The target was choline-binding protein A from Lachnospiraceae.

Target sequence: MFAVVPAFASPEHAKTGNFSWVTTNNSWVAYNEQGGLATGWIKYHDNIYYLNKSGVMKTGWIKEDNNWYYLKEDSGELITNQWVDNYYLDATGKMAKIR

Starting antibody Fv, numbered sequentially along each chain: VH: QVQLQQSGTELVMPGASVKMSCKASGYTFKVAQIHWVKQRPGQGLEWIGSIYPIVRLTSHNEKFKGKATLTVDESSSTAYMQLSSLTSEDSAVYFCSRTLGPRSGMDYWGQGTSVTVSS VL: DIVLTQSPAILSVSPGERVSFSCRASQNIISVLHWYQQRTNESPRLIIKYASTLESGIPSRFSGSGSGTDFTLSINSVESEDIADYYCQQSYNYPLTFGGGTKLELK

Predicted structure:
Amino acid sequence: MFAVVPAFASPEHAKTGNFSWVTTNNSWVAYNEQGGLATGWIKYHDNIYYLNKSGVMKTGWIKEDNNWYYLKEDSGELITNQWVDNYYLDATGKMAKIR
Amino acid sequence: QVQLQQSGTELVMPGASVKMSCKASGYTFKVAQIHWVKQRPGQGLEWIGSIYPIVRLTSHNEKFKGKATLTVDESSSTAYMQLSSLTSEDSAVYFCSRTLGPRSGMDYWGQGTSVTVSS
Amino acid sequence: DIVLTQSPAILSVSPGERVSFSCRASQNIISVLHWYQQRTNESPRLIIKYASTLESGIPSRFSGSGSGTDFTLSINSVESEDIADYYCQQSYNYPLTFGGGTKLELK
């Protein structure tokens, strides 16, 4: 009857929030304002991040929903509108071209 | 608009303890990590430890375990550092600073608290 | 612990000259290195984050480069207000560590 697309299924639907970042042993997690661990795509300030099912921030190449995305190795921020090696990430962060 | 206001100068006796404060304003206190940094006169910067207010998790430089105790009071948006068993080696300026994102830099610093341990 | 070695200890330059500061890490830290300026009797101030990203409000004459173990801070035309101590700092792994600093002076 009704279909609801989760707000965090892709970078375009990342959940915006005032997250609190915490690390142990170089694994970063983000707590939402309710004190729960965030998962999936989130937007924090002007940057987008991906947290796996355990709430751990991912870096590098990830495949989600049949699309490839790149998260910066240092900060974890999603790359958009630029080349990473010979792959182009479009405005939504999807790998769209090869050179 | 972001400000970290530190407590005033301390002149203390060897063997005593001192507790200094770092009051945050201009942002939501729990979203940032708070760091404490030591600077001896004419010398460089040394990281003491960090506290994550949302979970009160602390991390210390091994050199300062047992020396420095880090706490927070969320209701007053204030971080605290207590130094114990003071010696002349503890005479320094102590800064608080914050970080926001993963592996980020310390974008705001307090003005420093000067501690002088009398000889 | 990750050791950051800054060189030289002192840089003496004339106004308008280009200057570069070196920071070397004892192991690969990717680009998780930050640069701070500290003027006499002031708190440190973040100028470059993640090796090369200029912090908001910092003059564009400042730039950073490098990754892995070798990092450089540059001022392309030194001004008198740039007289300060400069520190690199890594957030790659705990404990967080600073370099020993480089003093910039006018001469």

All structures and effects on binding were computed, not measured.

Step 1 combined VH V31L in CDR-H1 with VH P102M in CDR-H3. V31 had packed on target N18, and P102 against target W21, W28, Y49 and M57. Predicted affinity was essentially unchanged, and the starting design remained the baseline. L31 additionally reached target F19, S20 and E33, and M102 added target S75. VL Y50, however, lost target D74 and S75, which may have offset these gains.

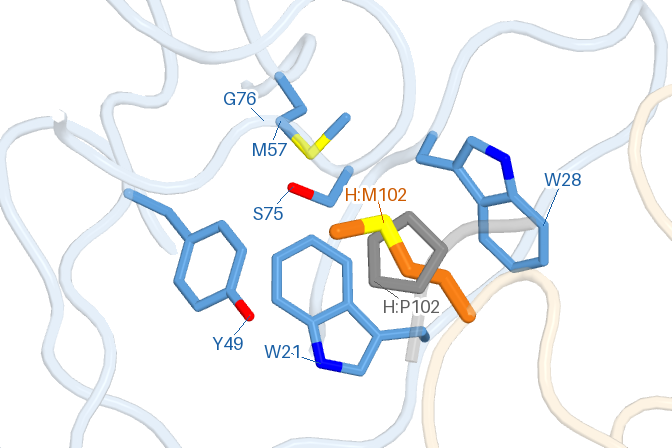
VH P102M near target W21, W28, Y49, M57 and S75, with the old side chain gray, the new one orange and target residues blue. The close-ups each come from a single predicted structure, whose polar contacts are dashed; the discussion ignores those that don't recur across predictions.

Step 2 introduced VL N93S and Y94L in CDR-L3. N93 had hydrogen-bonded to target N26, and Y94 had rested on target T23. Predicted binding was stronger, and this variant became the baseline. S93 only grazed N26, which instead bonded to the L94 backbone. VH Q33 gained packing on target W28, and VL S31 on target D74. The smaller side chains may have let the Fv settle more closely, although neither substitution was tested alone.

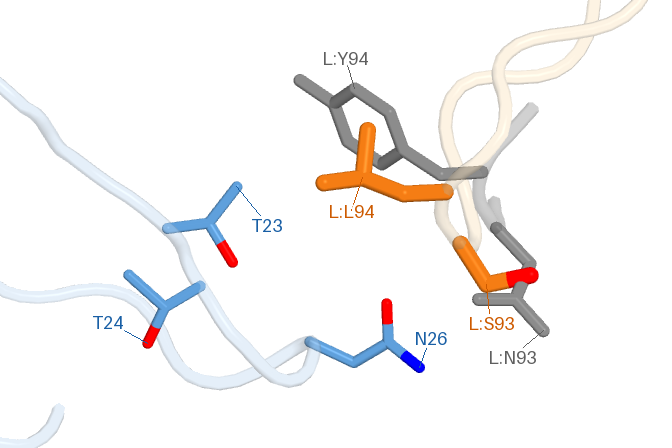
VL N93S and Y94L near target T23, T24 and N26.

Step 3 paired VH Y52W in CDR-H2 with VH L100Y in CDR-H3. Y52 had packed on target V22, while L100 had scarcely reached target Y44. Predicted affinity fell sharply, and both substitutions were discarded. W52 added packing and a backbone hydrogen bond at target W21, and Y100 lay against target Y44 and H45. However, VH K30 traded its hydrogen bonds to target S20 and E33 for a salt bridge with E33, and VH I54 left target Y31. The larger rings may have displaced neighboring loops.

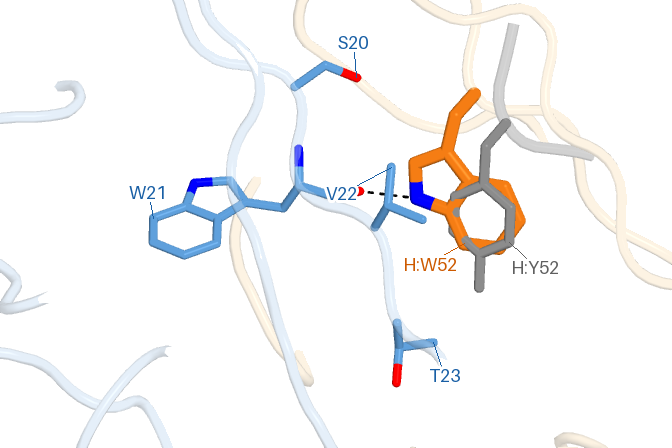
VH Y52W near target S20, W21, V22 and T23.

Step 4 tested VH V31I and Q33E in CDR-H1, where V31 contacted target N18 and Q33 target W28. The variant was inferior by the score and was not kept. The pose shifted: I31 packed on target H45 and bonded through its backbone to target Y44, while E33 of VH had no stable partner. A carboxylate is costly to bury beside an aromatic ring, which may have contributed.

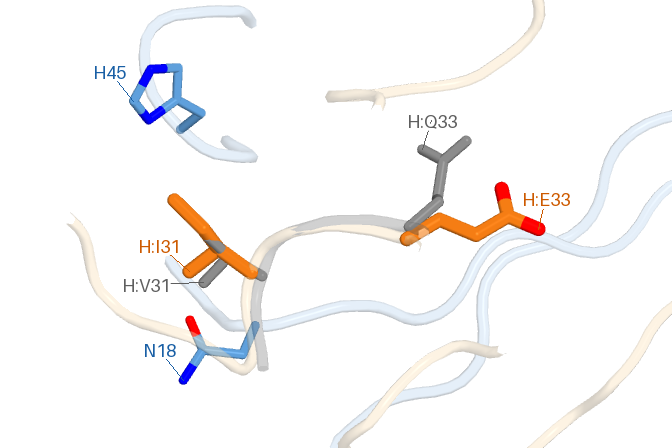
VH V31I and Q33E near target N18 and H45, with the old binder superimposed on the new pose.

In step 5, VH I54Y in CDR-H2 accompanied VH R103G in CDR-H3. I54 had packed on target S20 and Y31, and R103 had lain against target W28 while hydrogen-bonding to the target E73 backbone. The pair was predicted to weaken binding, so the baseline stood. Y54 packed on target E33 and bonded to its backbone, but G103 hardly touched W28, and VH Q33 also lost that ring. Reduced coverage of the tryptophan was a plausible cause.

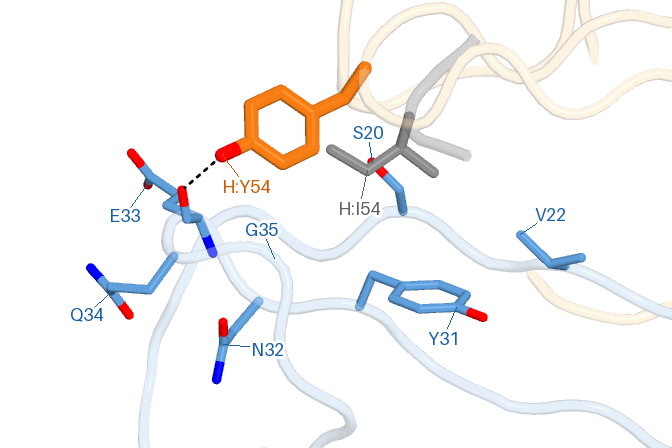
VH I54Y near target S20, Y31 and E33.

Step 6 made VL S31I in CDR-L1 and VL S93T in CDR-L3. S31 had packed on target D74, and S93 had brushed target N26. Predicted binding was much weaker, and neither was retained. I31 still touched D74, T93 hydrogen-bonded to N26, and VH V55 lost target V22. A hydrophobic group beside aspartate may have been unfavorable, but the contacts did not explain so large a drop.

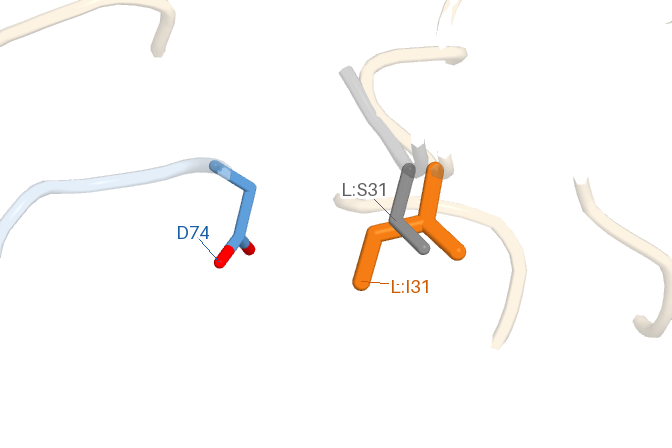
VL S31I beside target D74.

Step 7 combined VH V55W in CDR-H2 with VL L94S. V55 had packed on target V22 and Y31, and the L94 backbone had bonded to target N26. The substitutions were predicted to destabilize the complex greatly and were dropped. W55 kept Y31 but exchanged V22 for target S20, and S94 made no lasting contact. VH K30 lost its hydrogen bonds to target S20 and E33, and VH Q33 left target W28. Crowding in CDR-H2, loosening in CDR-L3, or both could have been responsible.

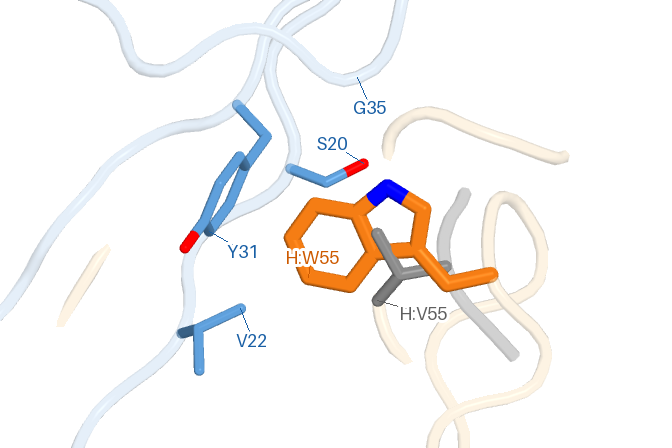
VH V55W near target S20, V22 and Y31, with the old binder superimposed on the new pose.

Step 8 introduced VH Q33N and R103Q. Both original residues had packed on target W28, and R103 had also bonded to the target E73 backbone. Predicted affinity fell, leaving the baseline in place. N33 hydrogen-bonded to target S20 and the W21 backbone but no longer touched W28. Q103 kept W28 and lost E73. The new polar contacts apparently did not compensate for the reach of the longer side chains.

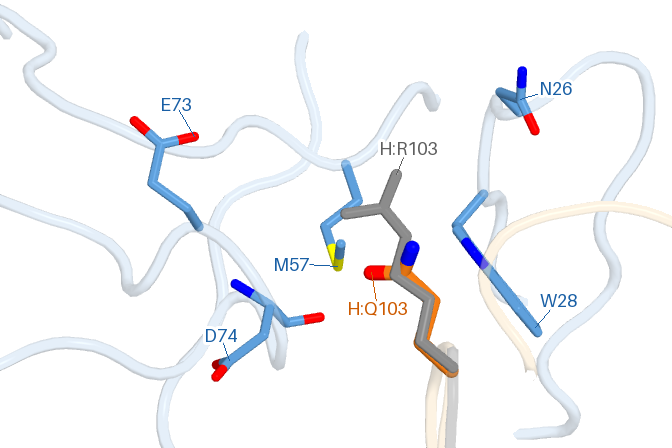
VH R103Q near target W28, E73 and D74.

Step 9 examined VH Y52W alone, replacing the tyrosine that packed on target V22. Predicted binding was weaker, and tyrosine was kept. W52 touched both V22 and target T23, so lost contacts did not account for the result; the indole may have fitted this strand less well. The decline was smaller than in step 3, suggesting that VH L100Y had added to that penalty.

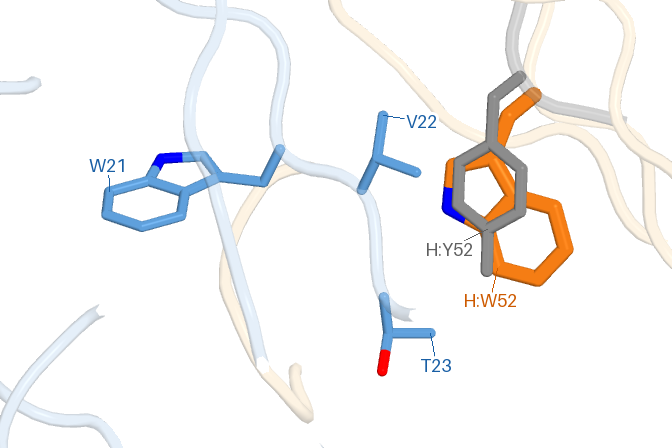
VH Y52W near target W21, V22 and T23.

Step 10 paired VH P102L with VL L94W. P102 had sat against target W21, W28, Y49 and M57, and the L94 backbone had bonded to target N26. The variant was far inferior by the score and was set aside. It could not be placed reliably on the target, so no new contacts were assigned. Bulk alone at VH 102 seemed an incomplete explanation, since methionine had been accommodated in step 1.

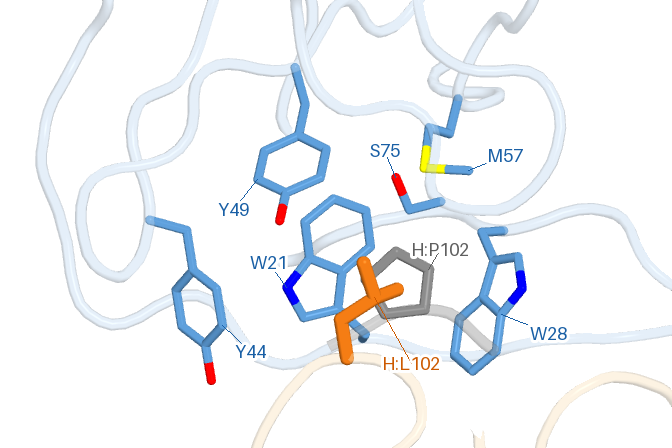
VH P102L near target W21, W28, Y49 and M57.

Step 11 combined VH V31I and A32G in CDR-H1. V31 had packed on target N18, whereas A32 had no consistent target contact. The pair was predicted to strengthen binding and entered the baseline. I31 packed on both N18 and target S20, and G32 remained without a partner. Glycine may have given the loop freedom to seat the longer isoleucine. The contrast with step 4 suggested that the effect of V31I depended on its neighbors.

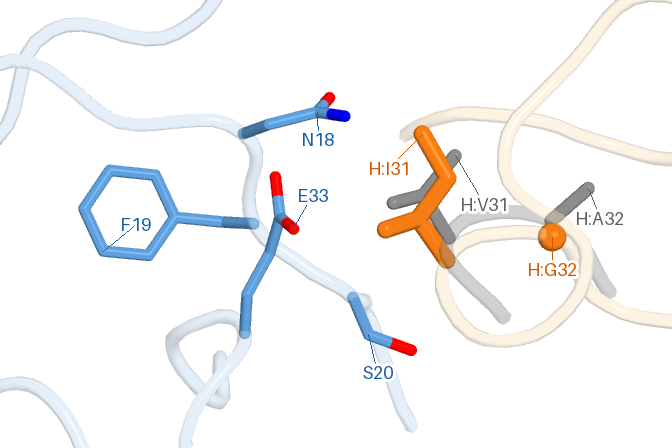
VH V31I and A32G near target N18, F19, S20 and E33.

Step 12 tested VH Q33E with VH P102A. Q33 had packed on target W28, and P102 on target W21, W28, Y49 and M57. Predicted affinity fell steeply, and the baseline was unchanged. The glutamate again found no stable contact, and A102 no longer reached Y49. Both substitutions reduced packing on this aromatic patch, the likely source of the loss.

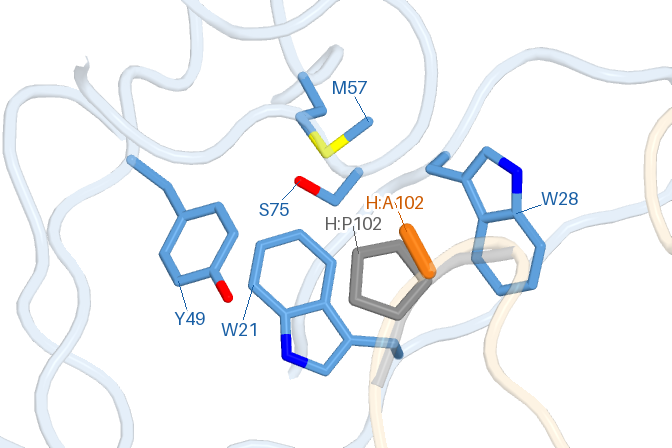
VH P102A near target W21, W28, Y49 and M57.

Step 13 made the single substitution VH G101F in CDR-H3. The glycine had only skimmed target W21, W28 and Y44. Predicted affinity rose, and F101 was carried forward. Its ring packed on target Y44 and H45, while VH I31 gained target F19 and Y44, and VH I54 gained target E33. Phenylalanine probably filled vacant space beside the target's rings and helped seat the adjacent loops.

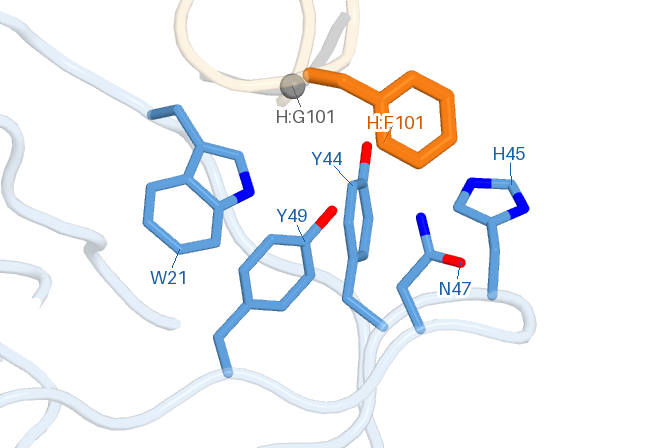
VH G101F near target W21, Y44 and H45.

Step 14 introduced VH Q33L alone, replacing the glutamine that lay against target W28. This was predicted to destabilize the complex severely and was not adopted. L33 made no persistent contact. VH K30 lost its bond to the target E33 backbone, VH I31 lost target S20, and VH I54 lost target E33. Like glutamate and asparagine, leucine failed to engage W28, suggesting a need for glutamine's length and neutral amide together.

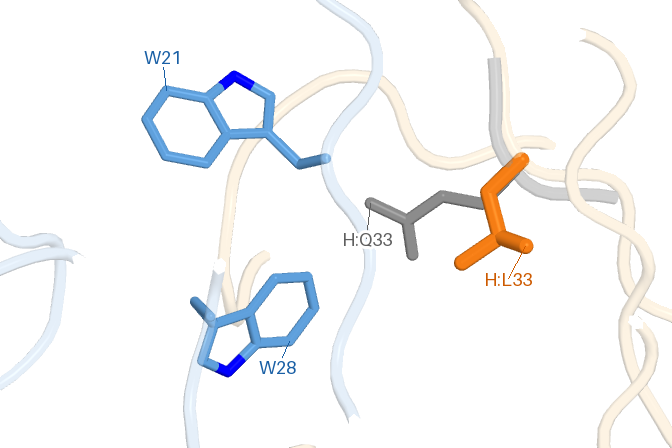
VH Q33L near target W21 and W28.

Step 15 combined VH P102R with VL Y50P in CDR-L2. P102 had occupied the patch formed by target W21, W28, Y49 and M57, and Y50 had packed on target D74 and S75. Predicted binding was far weaker, and both were discarded. No dependable pose emerged. A charge in the hydrophobic patch or a proline distorting CDR-L2 could each have disrupted the interface.

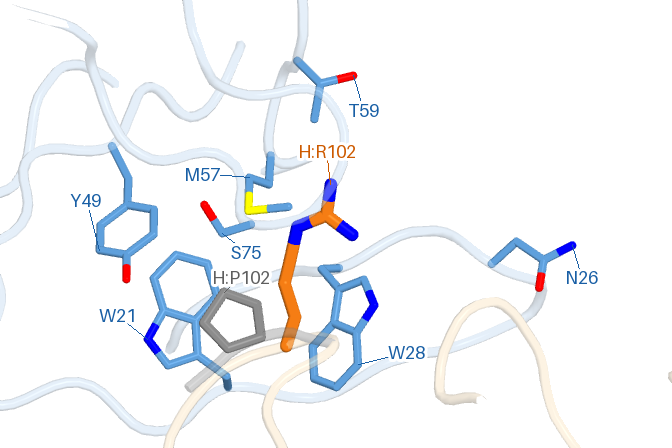
VH P102R near target W21, W28, Y49 and M57, with the variant superimposed on the earlier design's pose.

The best design carried VH V31I, A32G and G101F with VL N93S and Y94L. It was far superior to the start by the score, and its interface was predicted with confidence.

Final sequence: VH: QVQLQQSGTELVMPGASVKMSCKASGYTFKIGQIHWVKQRPGQGLEWIGSIYPIVRLTSHNEKFKGKATLTVDESSSTAYMQLSSLTSEDSAVYFCSRTLFPRSGMDYWGQGTSVTVSS VL: DIVLTQSPAILSVSPGERVSFSCRASQNIISVLHWYQQRTNESPRLIIKYASTLESGIPSRFSGSGSGTDFTLSINSVESEDIADYYCQQSYSLPLTFGGGTKLELK

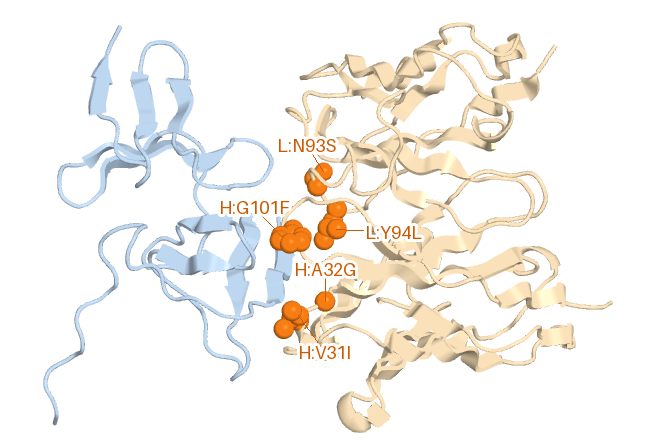
The final complex, with the target pale blue, the binder pale orange and side chains that differ from the start as orange spheres.

Overall, the predictions favored close packing of CDR-H3 on the target's aromatic residues: phenylalanine at VH 101 against Y44 and H45, and proline at VH 102 against W21, W28, Y49 and M57, where methionine was tolerated in one pairing. Target W28 was best flanked by VH Q33 and R103, the latter also bonding to the target E73 backbone. Along target N18 to V22, the preferred residues were VH I31 paired with G32, tyrosine at VH 52 and compact aliphatic side chains at VH 54 and 55, with VH K30 forming a salt bridge to target E33. On VL, S93 and L94 were favored together near target T23 and N26, while I30, S31, V32 and Y50 covered target E73 to S75.

The predictions argued against replacing VH Q33 or placing tryptophan at VH 52. With less certainty, because the substitutions were paired, they also disfavored larger rings at VH 54, 55 and 100, alanine, leucine or arginine at VH 102, shorter residues at VH 103, isoleucine at VL 31, proline at VL 50, threonine at VL 93, and serine or tryptophan at VL 94.